# Mutations in a minibinder against peptide-methionine (R)-S-oxide reductase

The binder covers a patch of loops, bearing proline and tryptophan side chains, on peptide-methionine (R)-S-oxide reductase from Euthyneura. All structures and binding effects described here are computed, not measured.

Target sequence: MTDSQAGTQRPGKVQLDEADLRNRLTPEEFQVTREHGTEQPWTGPLLENKESGTYTCTCCGAELFDSSTKFDSGTGWPSFYDVLKDKDAADLAAIETKPDTSRGKIRTEVLCGKCDAHLGHVFTDGPQPTGLRYCINSVCLKFQPN

Starting 70-residue binder: NIYYHKFLYYRKRYTFEEMSRNKPIQVVVLPALQYLTFKAMDGDLNEEERKAHKEAKAIHKHIKKLEAQQ

Co-folded model of the target and the binder:
């Protein structure tokens, strides 16, 4: 931990250009991923997606979730019970977490491990085998079918 | 929330099919569902709200199914 570090790129991270992001992302995608917005529930394009494939970061294209871990949580946002592991770089997870107290409760924020895009939150009320529920904004993800 | 109260009023007066197909009633369902979804995230739904939440989900799914058939 470095007490004096501010805005410094961590090992394995990429720093994306804000102007480029504003040009290629929709306003909603930008607000959610870069400005900590929350998509309105029940409206996301990937909420009902049942196809086999990989969910990638809208901002940087990192592979984050596999379709095999997606489940219906009844929450109005895509839900996954596990995250992809970085098979090529053992020192990086696909996502990172940090505490979030923004709604008067402590939640665990989920970020893209590569570009720090805000993705959503993870909870411990999920199904087996992990007991985890990664509750992810649909606009933070793109889908690559198998 | 005004849409939640309208949803409750309509659920007592109209059938599932009527709520799913009648456009003036239909437009209340999504905003009511969204309100209840955010409130449920805070863990404070009472019994009436929890029932309304379940019903709104079912109606919303049916509306989406009907739209896909057009």
């Amino acid at each position: 931990m470095t007490d004096s570090q501010a805005g410094t790129q961590r090992p394995g991270k990429v720093q994306l250009d804000e102007a480029d992001l504003r040009n290629r992302l929709t306003p909603e995608e930008f607000q959610v991923t870069r400005e900590h917005g929350t998509e309105q529930p029940w409206t996301g394009p990937l909420l009902e997606n049942k196809e086999s494939g990989t969910y990638t970061c809208t901002c940087c294209g990192a592979e984050l979730f596999d379709s095999s871990t997606k489940f219906d949580s009844g929450t109005g946002w895509p839900s996954f019970y596990d995250v992809l592991k970085d098979k090529d770089a053992a020192d990086l997870a696909a996502i990172e977490t940090k505490p979030d107290t923004s709604r008067g409760k402590i939640r665990t924020e989920v970020l893209c491990g590569k570009c720090d895009a805000h993705l959503g939150h993870v909870f411990t009320d999920g199904p087996q085998p992990t007991g985890l529920r990664y509750c992810i904004n649909s606009v933070c993800l793109k889908f690559q079918p198998n | 929330n005004i849409y939640y109260h309208k949803f409750l009023y309509y659920r007592k007066r109209y059938t599932f099919e009527e709520m799913s197909r009648n456009k003036p009633i239909q437009v209340v369902v999504l905003p009511a569902l969204q309100y209840l979804t955010f409130k449920a995230m805070d863990g404070d739904l009472n019994e009436e709200e929890r029932k309304a939440h379940k019903e709104a989900k079912a109606i919303h799914k049916h509306i989406k199914k009907l739209e896909a058939q057009q």

Initially, binder helix 3 lies across target Thr38, Pro41, Trp42 and Trp77, while helix 4 meets target Trp42 and Gly74. Each candidate is built from, and compared with, the best design so far, called the working design. Residues belong to the binder unless assigned to the target.

## p.Gln34Asn/p.Asp42Glu

This candidate is predicted to bind far less strongly than the starting design. In helix 3, Gln34 rests on target Pro41 and hydrogen-bonds to its backbone, while Asp42 forms a salt bridge with target Arg103. The candidate has no reliable pose. Both mutations preserve chemistry but alter reach, so either could be responsible.

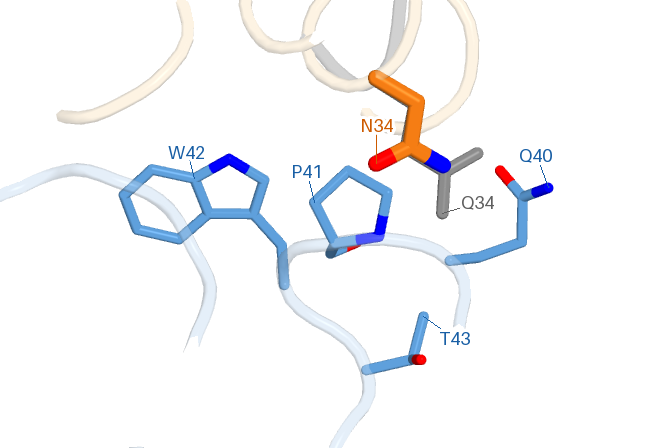
p.Gln34Asn laid onto the earlier pose near target Gln40, Pro41, Trp42 and Thr43, with the old side chain gray, the new one orange and target residues blue. The close-ups each come from a single predicted structure, whose polar contacts are dashed; the text goes by what most predictions agree on, which may be fewer bonds.

## p.Ala40Phe/p.His53Phe

With p.Ala40Phe/p.His53Phe applied, predicted binding is enhanced, and this becomes the working design. Neither Ala40 (helix 3) nor His53 (helix 4) holds a steady target contact. Phe40 makes none either, and Phe53 only grazes target Gly74, so the contacts do little to explain the gain.

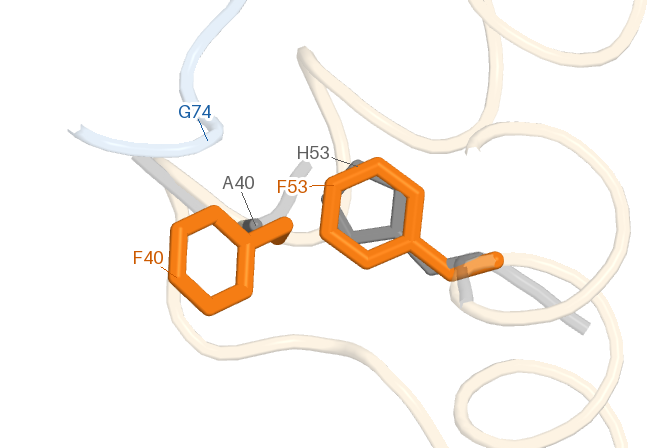
p.His53Phe and p.Ala40Phe with target Gly74.

## p.Gln34His

The p.Gln34His candidate is a far worse binder in the model, and its placement becomes uncertain. Histidine can donate a hydrogen bond, but its rigid ring probably cannot reproduce the way glutamine both lies against target Pro41 and reaches its backbone.

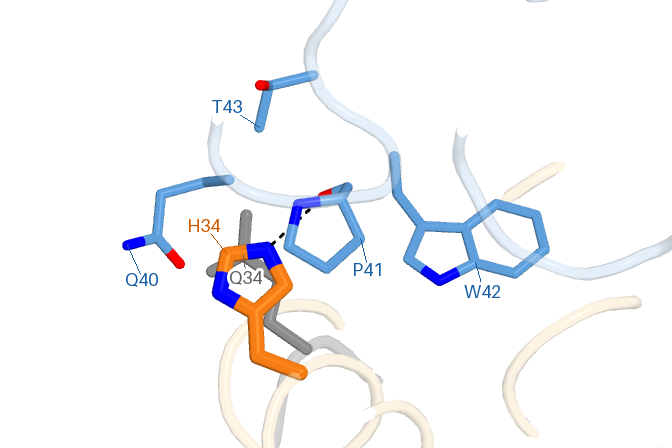
p.Gln34His with target Gln40, Pro41, Trp42 and Thr43.

## p.Leu30Asn/p.Gln34Trp

This pair is expected to bind far less strongly than the working design. Leu30, in helix 3, brushes target Pro41, Trp42 and Thr43; afterwards, no dependable pose emerges. Bulky tryptophan in place of the hydrogen-bonding Gln34 may suffice to explain this, although polar Asn30 could contribute.

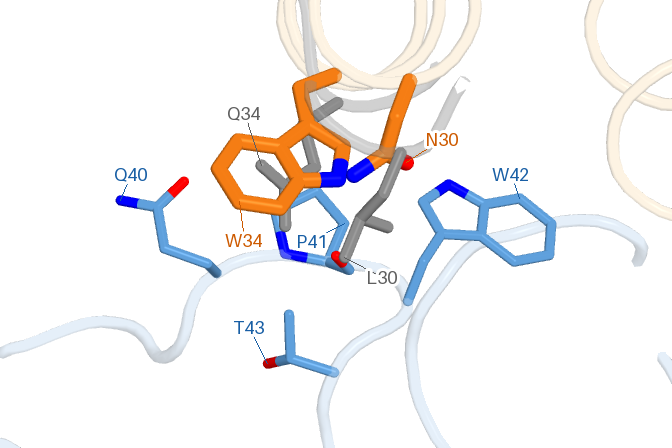
p.Gln34Trp and p.Leu30Asn with target Gln40, Pro41, Trp42 and Thr43.

## p.Thr37Ser/p.Asn46Thr

With p.Thr37Ser/p.Asn46Thr applied, computed binding improves, and both mutations are carried forward. Like threonine, Ser37 in helix 3 sits against target Pro41 and Trp77 and hydrogen-bonds to target Trp42. It adds a hydrogen bond to the backbone of target Thr75, a residue that Phe40 now leans on. Losing the methyl group may let the helix settle closer. Loop position 46 has no steady contact before or after, but its contribution cannot be separated.

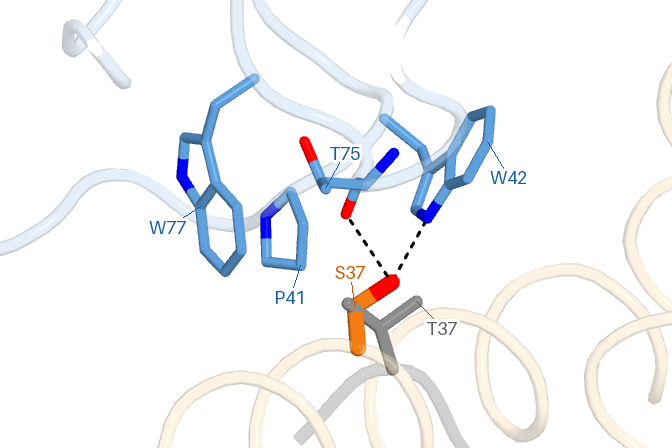
p.Thr37Ser with target Pro41, Trp42, Thr75 and Trp77.

## p.Leu33Glu

The p.Leu33Glu candidate is predicted to be a far worse binder and cannot be placed with confidence. Leu33, in helix 3, lies against target Trp42. A carboxylate is costly to strip of water and presumably makes a poor partner for that ring.

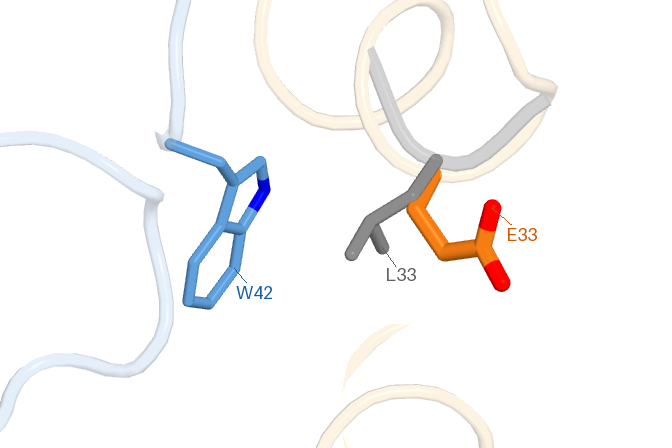
p.Leu33Glu with target Trp42.

## p.Phe53Leu

This candidate appears in the model to bind less strongly. The light touch of Phe53 on target Gly74 disappears, as does the packing of Lys57 there. Ser37 also loses its hydrogen bond to target Thr75, and Phe40 its contact with that residue. The aromatic ring may therefore help position its neighbours against this loop.

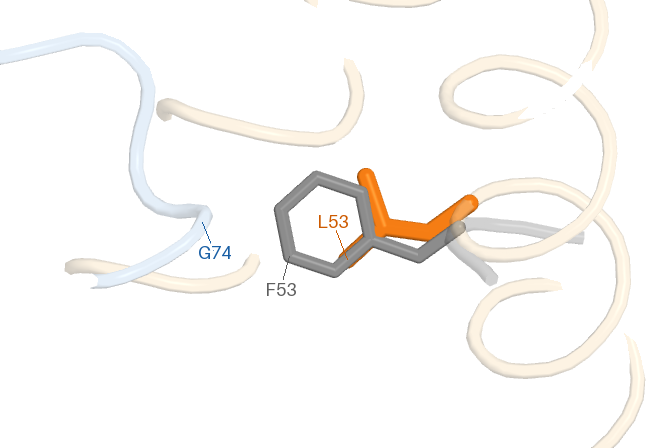
p.Phe53Leu with target Gly74.

## p.Leu30Thr/p.Ser37Leu

With p.Leu30Thr/p.Ser37Leu applied, predicted binding is greatly reduced, and no reliable pose remains. Leucine lacks the hydroxyl suited to hydrogen bonding with target Trp42 and Thr75 and may crowd the space Ser37 occupies. Leu30 by now rests on target Trp42, so shortening it could also matter.

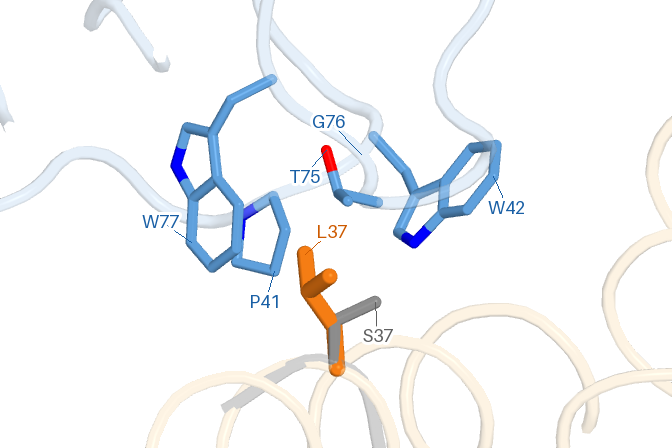
p.Ser37Leu laid onto the earlier pose near target Pro41, Trp42, Thr75, Gly76 and Trp77.

## p.Gln34Asp/p.Phe40Val

This candidate is computed to be a far worse binder, with no settled pose. Aspartate is shorter than Gln34 and cannot donate a side-chain hydrogen bond to the backbone of target Pro41. Valine may also fall short of target Thr75, which Phe40 reaches.

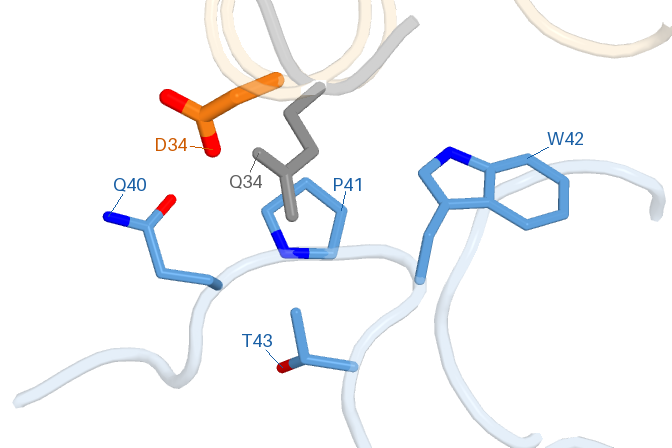
p.Gln34Asp with target Gln40, Pro41, Trp42 and Thr43.

## p.Gln34Ser/p.Lys64Leu

This pair is expected to bind far less strongly. Ser34 still touches target Pro41 but hydrogen-bonds to target Gln40 instead of the proline backbone. Position 64, in helix 4, has no steady contact either way. Although its role is not isolated, the results so far suggest that position 34 needs both glutamine's length and its amide.

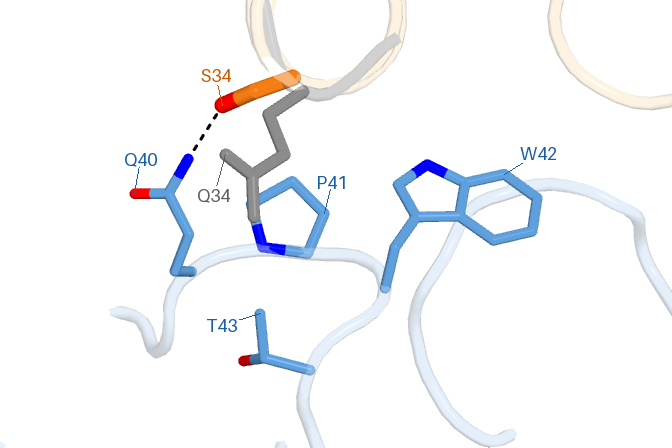
p.Gln34Ser with target Gln40, Pro41, Trp42 and Thr43.

## p.Met41Asn

With p.Met41Asn applied, modelled binding is enhanced, and the mutation joins the working design. Met41, in helix 3, lies on target Trp77. Asn41 instead rests against target Phe123 and hydrogen-bonds to target Arg133, both in strands. Its amide oxygen is a natural acceptor for arginine, which plausibly accounts for the gain.

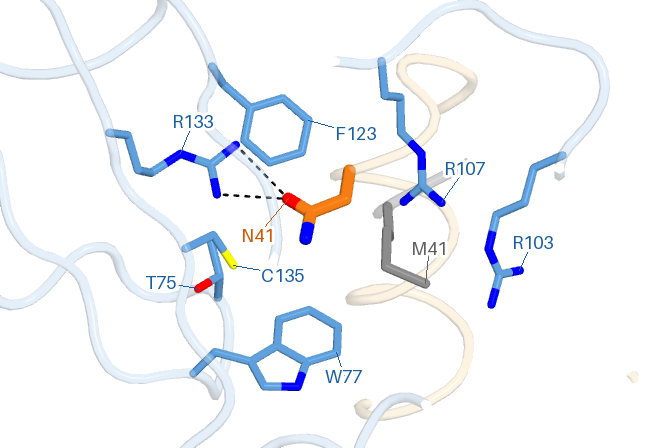
p.Met41Asn with target residues including Trp77, Phe123 and Arg133.

## p.Asn41Ile

The p.Asn41Ile candidate is predicted to be a far worse binder. Isoleucine gives up target Phe123 and Arg133 and returns to target Trp77. The hydrogen bond from Ser37 to target Thr75 and the packing of Lys57 on target Gly74 also vanish, suggesting that this branched, nonpolar side chain disturbs the wider fit.

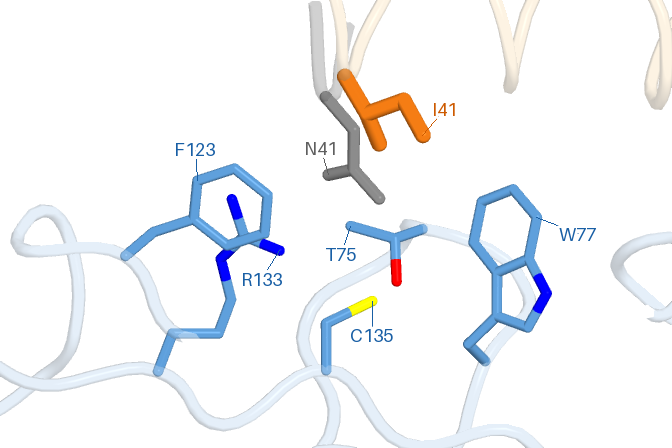
p.Asn41Ile with target Thr75, Trp77, Phe123, Arg133 and Cys135.

## p.Phe38Met/p.Asn41Ser

This candidate binds less strongly in the model. In helix 3, Phe38 spans target Thr38, Pro41 and Trp77; methionine keeps only the proline and tryptophan. Ser41 touches target Trp77 in place of target Phe123 and Arg133, probably because it is too short to bond with the arginine. Either loss could explain the decline.

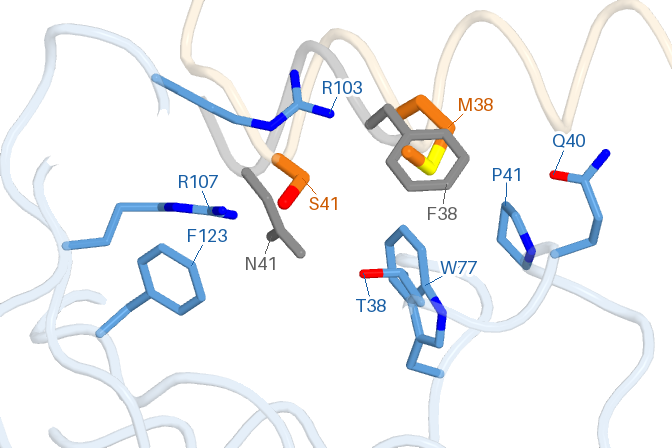
p.Phe38Met and p.Asn41Ser with target residues including Thr38, Pro41, Trp77 and Phe123.

## p.Phe40Ala

With p.Phe40Ala applied, predicted binding is reduced. Restoring alanine removes the contact with target Thr75, which a methyl group is presumably too small to reach. This single mutation shows that Phe40 contributes in the working design, although it had no steady contact when introduced.

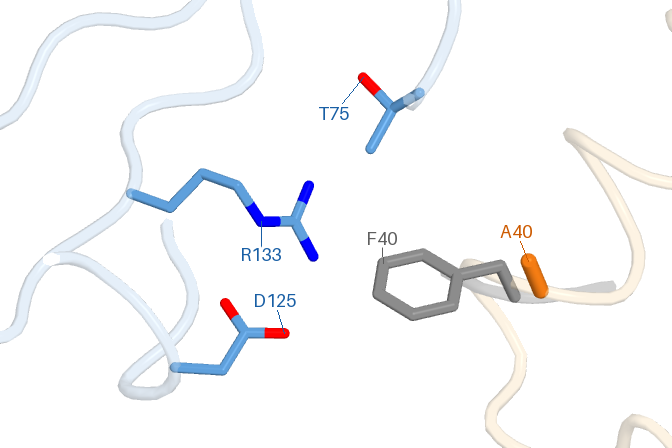
p.Phe40Ala with target Thr75, Asp125 and Arg133.

## p.Phe38Lys/p.Phe40Leu

This pair is computed to give a worse binder. Lys38 keeps target Pro41 and Trp77 and hydrogen-bonds to target Gln40, but leaves target Thr38. Leu40 only skims target Thr75. Elsewhere, Asn41 gains contact with target Trp77, while loop residue Asp44 loses a salt bridge with target Lys105. The new contacts apparently do not compensate for these losses.

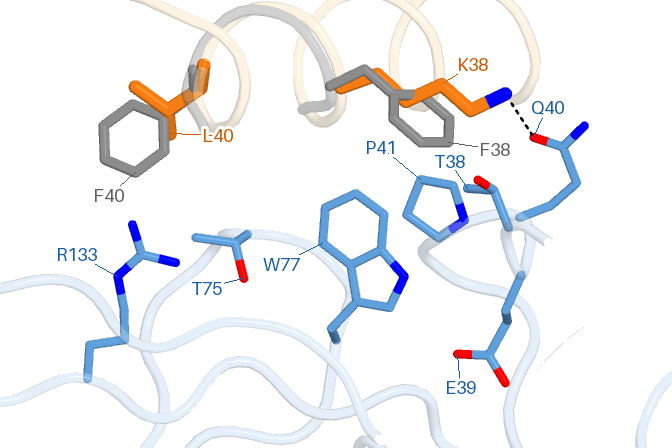
p.Phe38Lys and p.Phe40Leu with target residues including Thr38, Gln40, Pro41, Thr75 and Trp77.

## p.Val27Glu/p.His62Arg

This candidate is expected to bind about as strongly as the working design and is not adopted. Neither position 27 (helix 3) nor position 62 (helix 4) steadily contacts the target before or after, which may be why the added charges are tolerated.

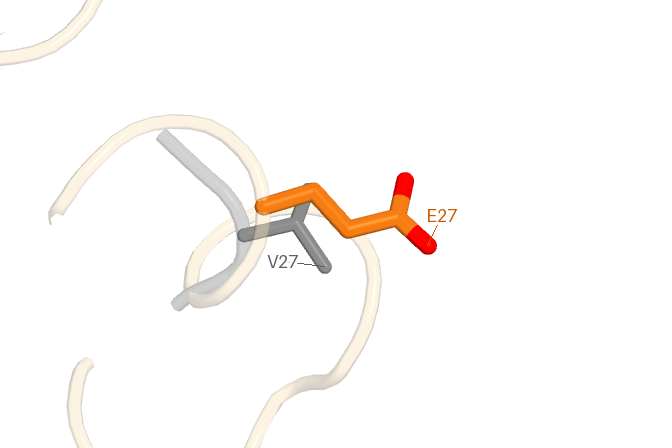
p.Val27Glu, with no target residue close enough to be drawn.

## The final design: p.Thr37Ser/p.Ala40Phe/p.Met41Asn/p.Asn46Thr/p.His53Phe

The best design overall has a confidently modelled interface and is predicted to bind far better than the starting design.

Final sequence: NIYYHKFLYYRKRYTFEEMSRNKPIQVVVLPALQYLSFKFNDGDLTEEERKAFKEAKAIHKHIKKLEAQQ

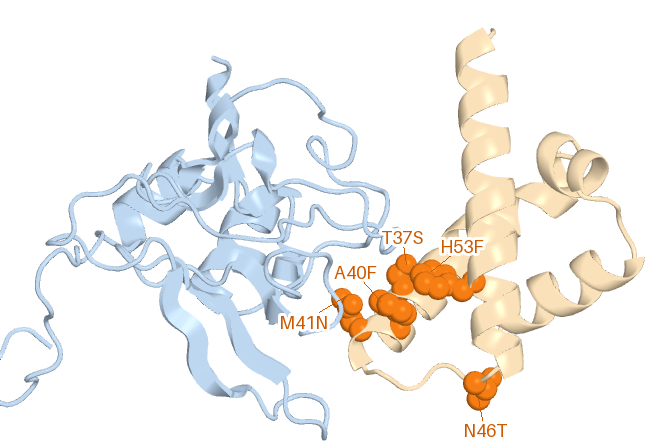
The final complex, with the target pale blue, the binder pale orange and side chains that differ from the start as orange spheres.

The predictions favor an interface carried by helix 3, combining hydrophobic packing with closely fitted hydrogen bonds. Target Trp42 is covered by nonpolar Leu30 and Leu33, and target Pro41 calls for the long amide side chain of Gln34. A small hydroxyl at position 37 bonds to target Trp42 and the backbone of target Thr75. Phenylalanines suit position 38, over target Thr38, Pro41 and Trp77, and position 40, against target Thr75. A short amide at position 41 meets target Phe123 and Arg133. Beyond this helix, Phe53 seems to support the fit, Lys57 engages target Trp42 and Gly74, and Asp44 pairs with target Lys105.

The predictions argue against replacing Gln34, placing an acid at position 33, using methionine or isoleucine at position 41, or shrinking Phe40 or Phe53. Bulk at position 37, serine at position 41, and replacements of Leu30 or Phe38 also look unfavorable, although these appear only alongside other mutations.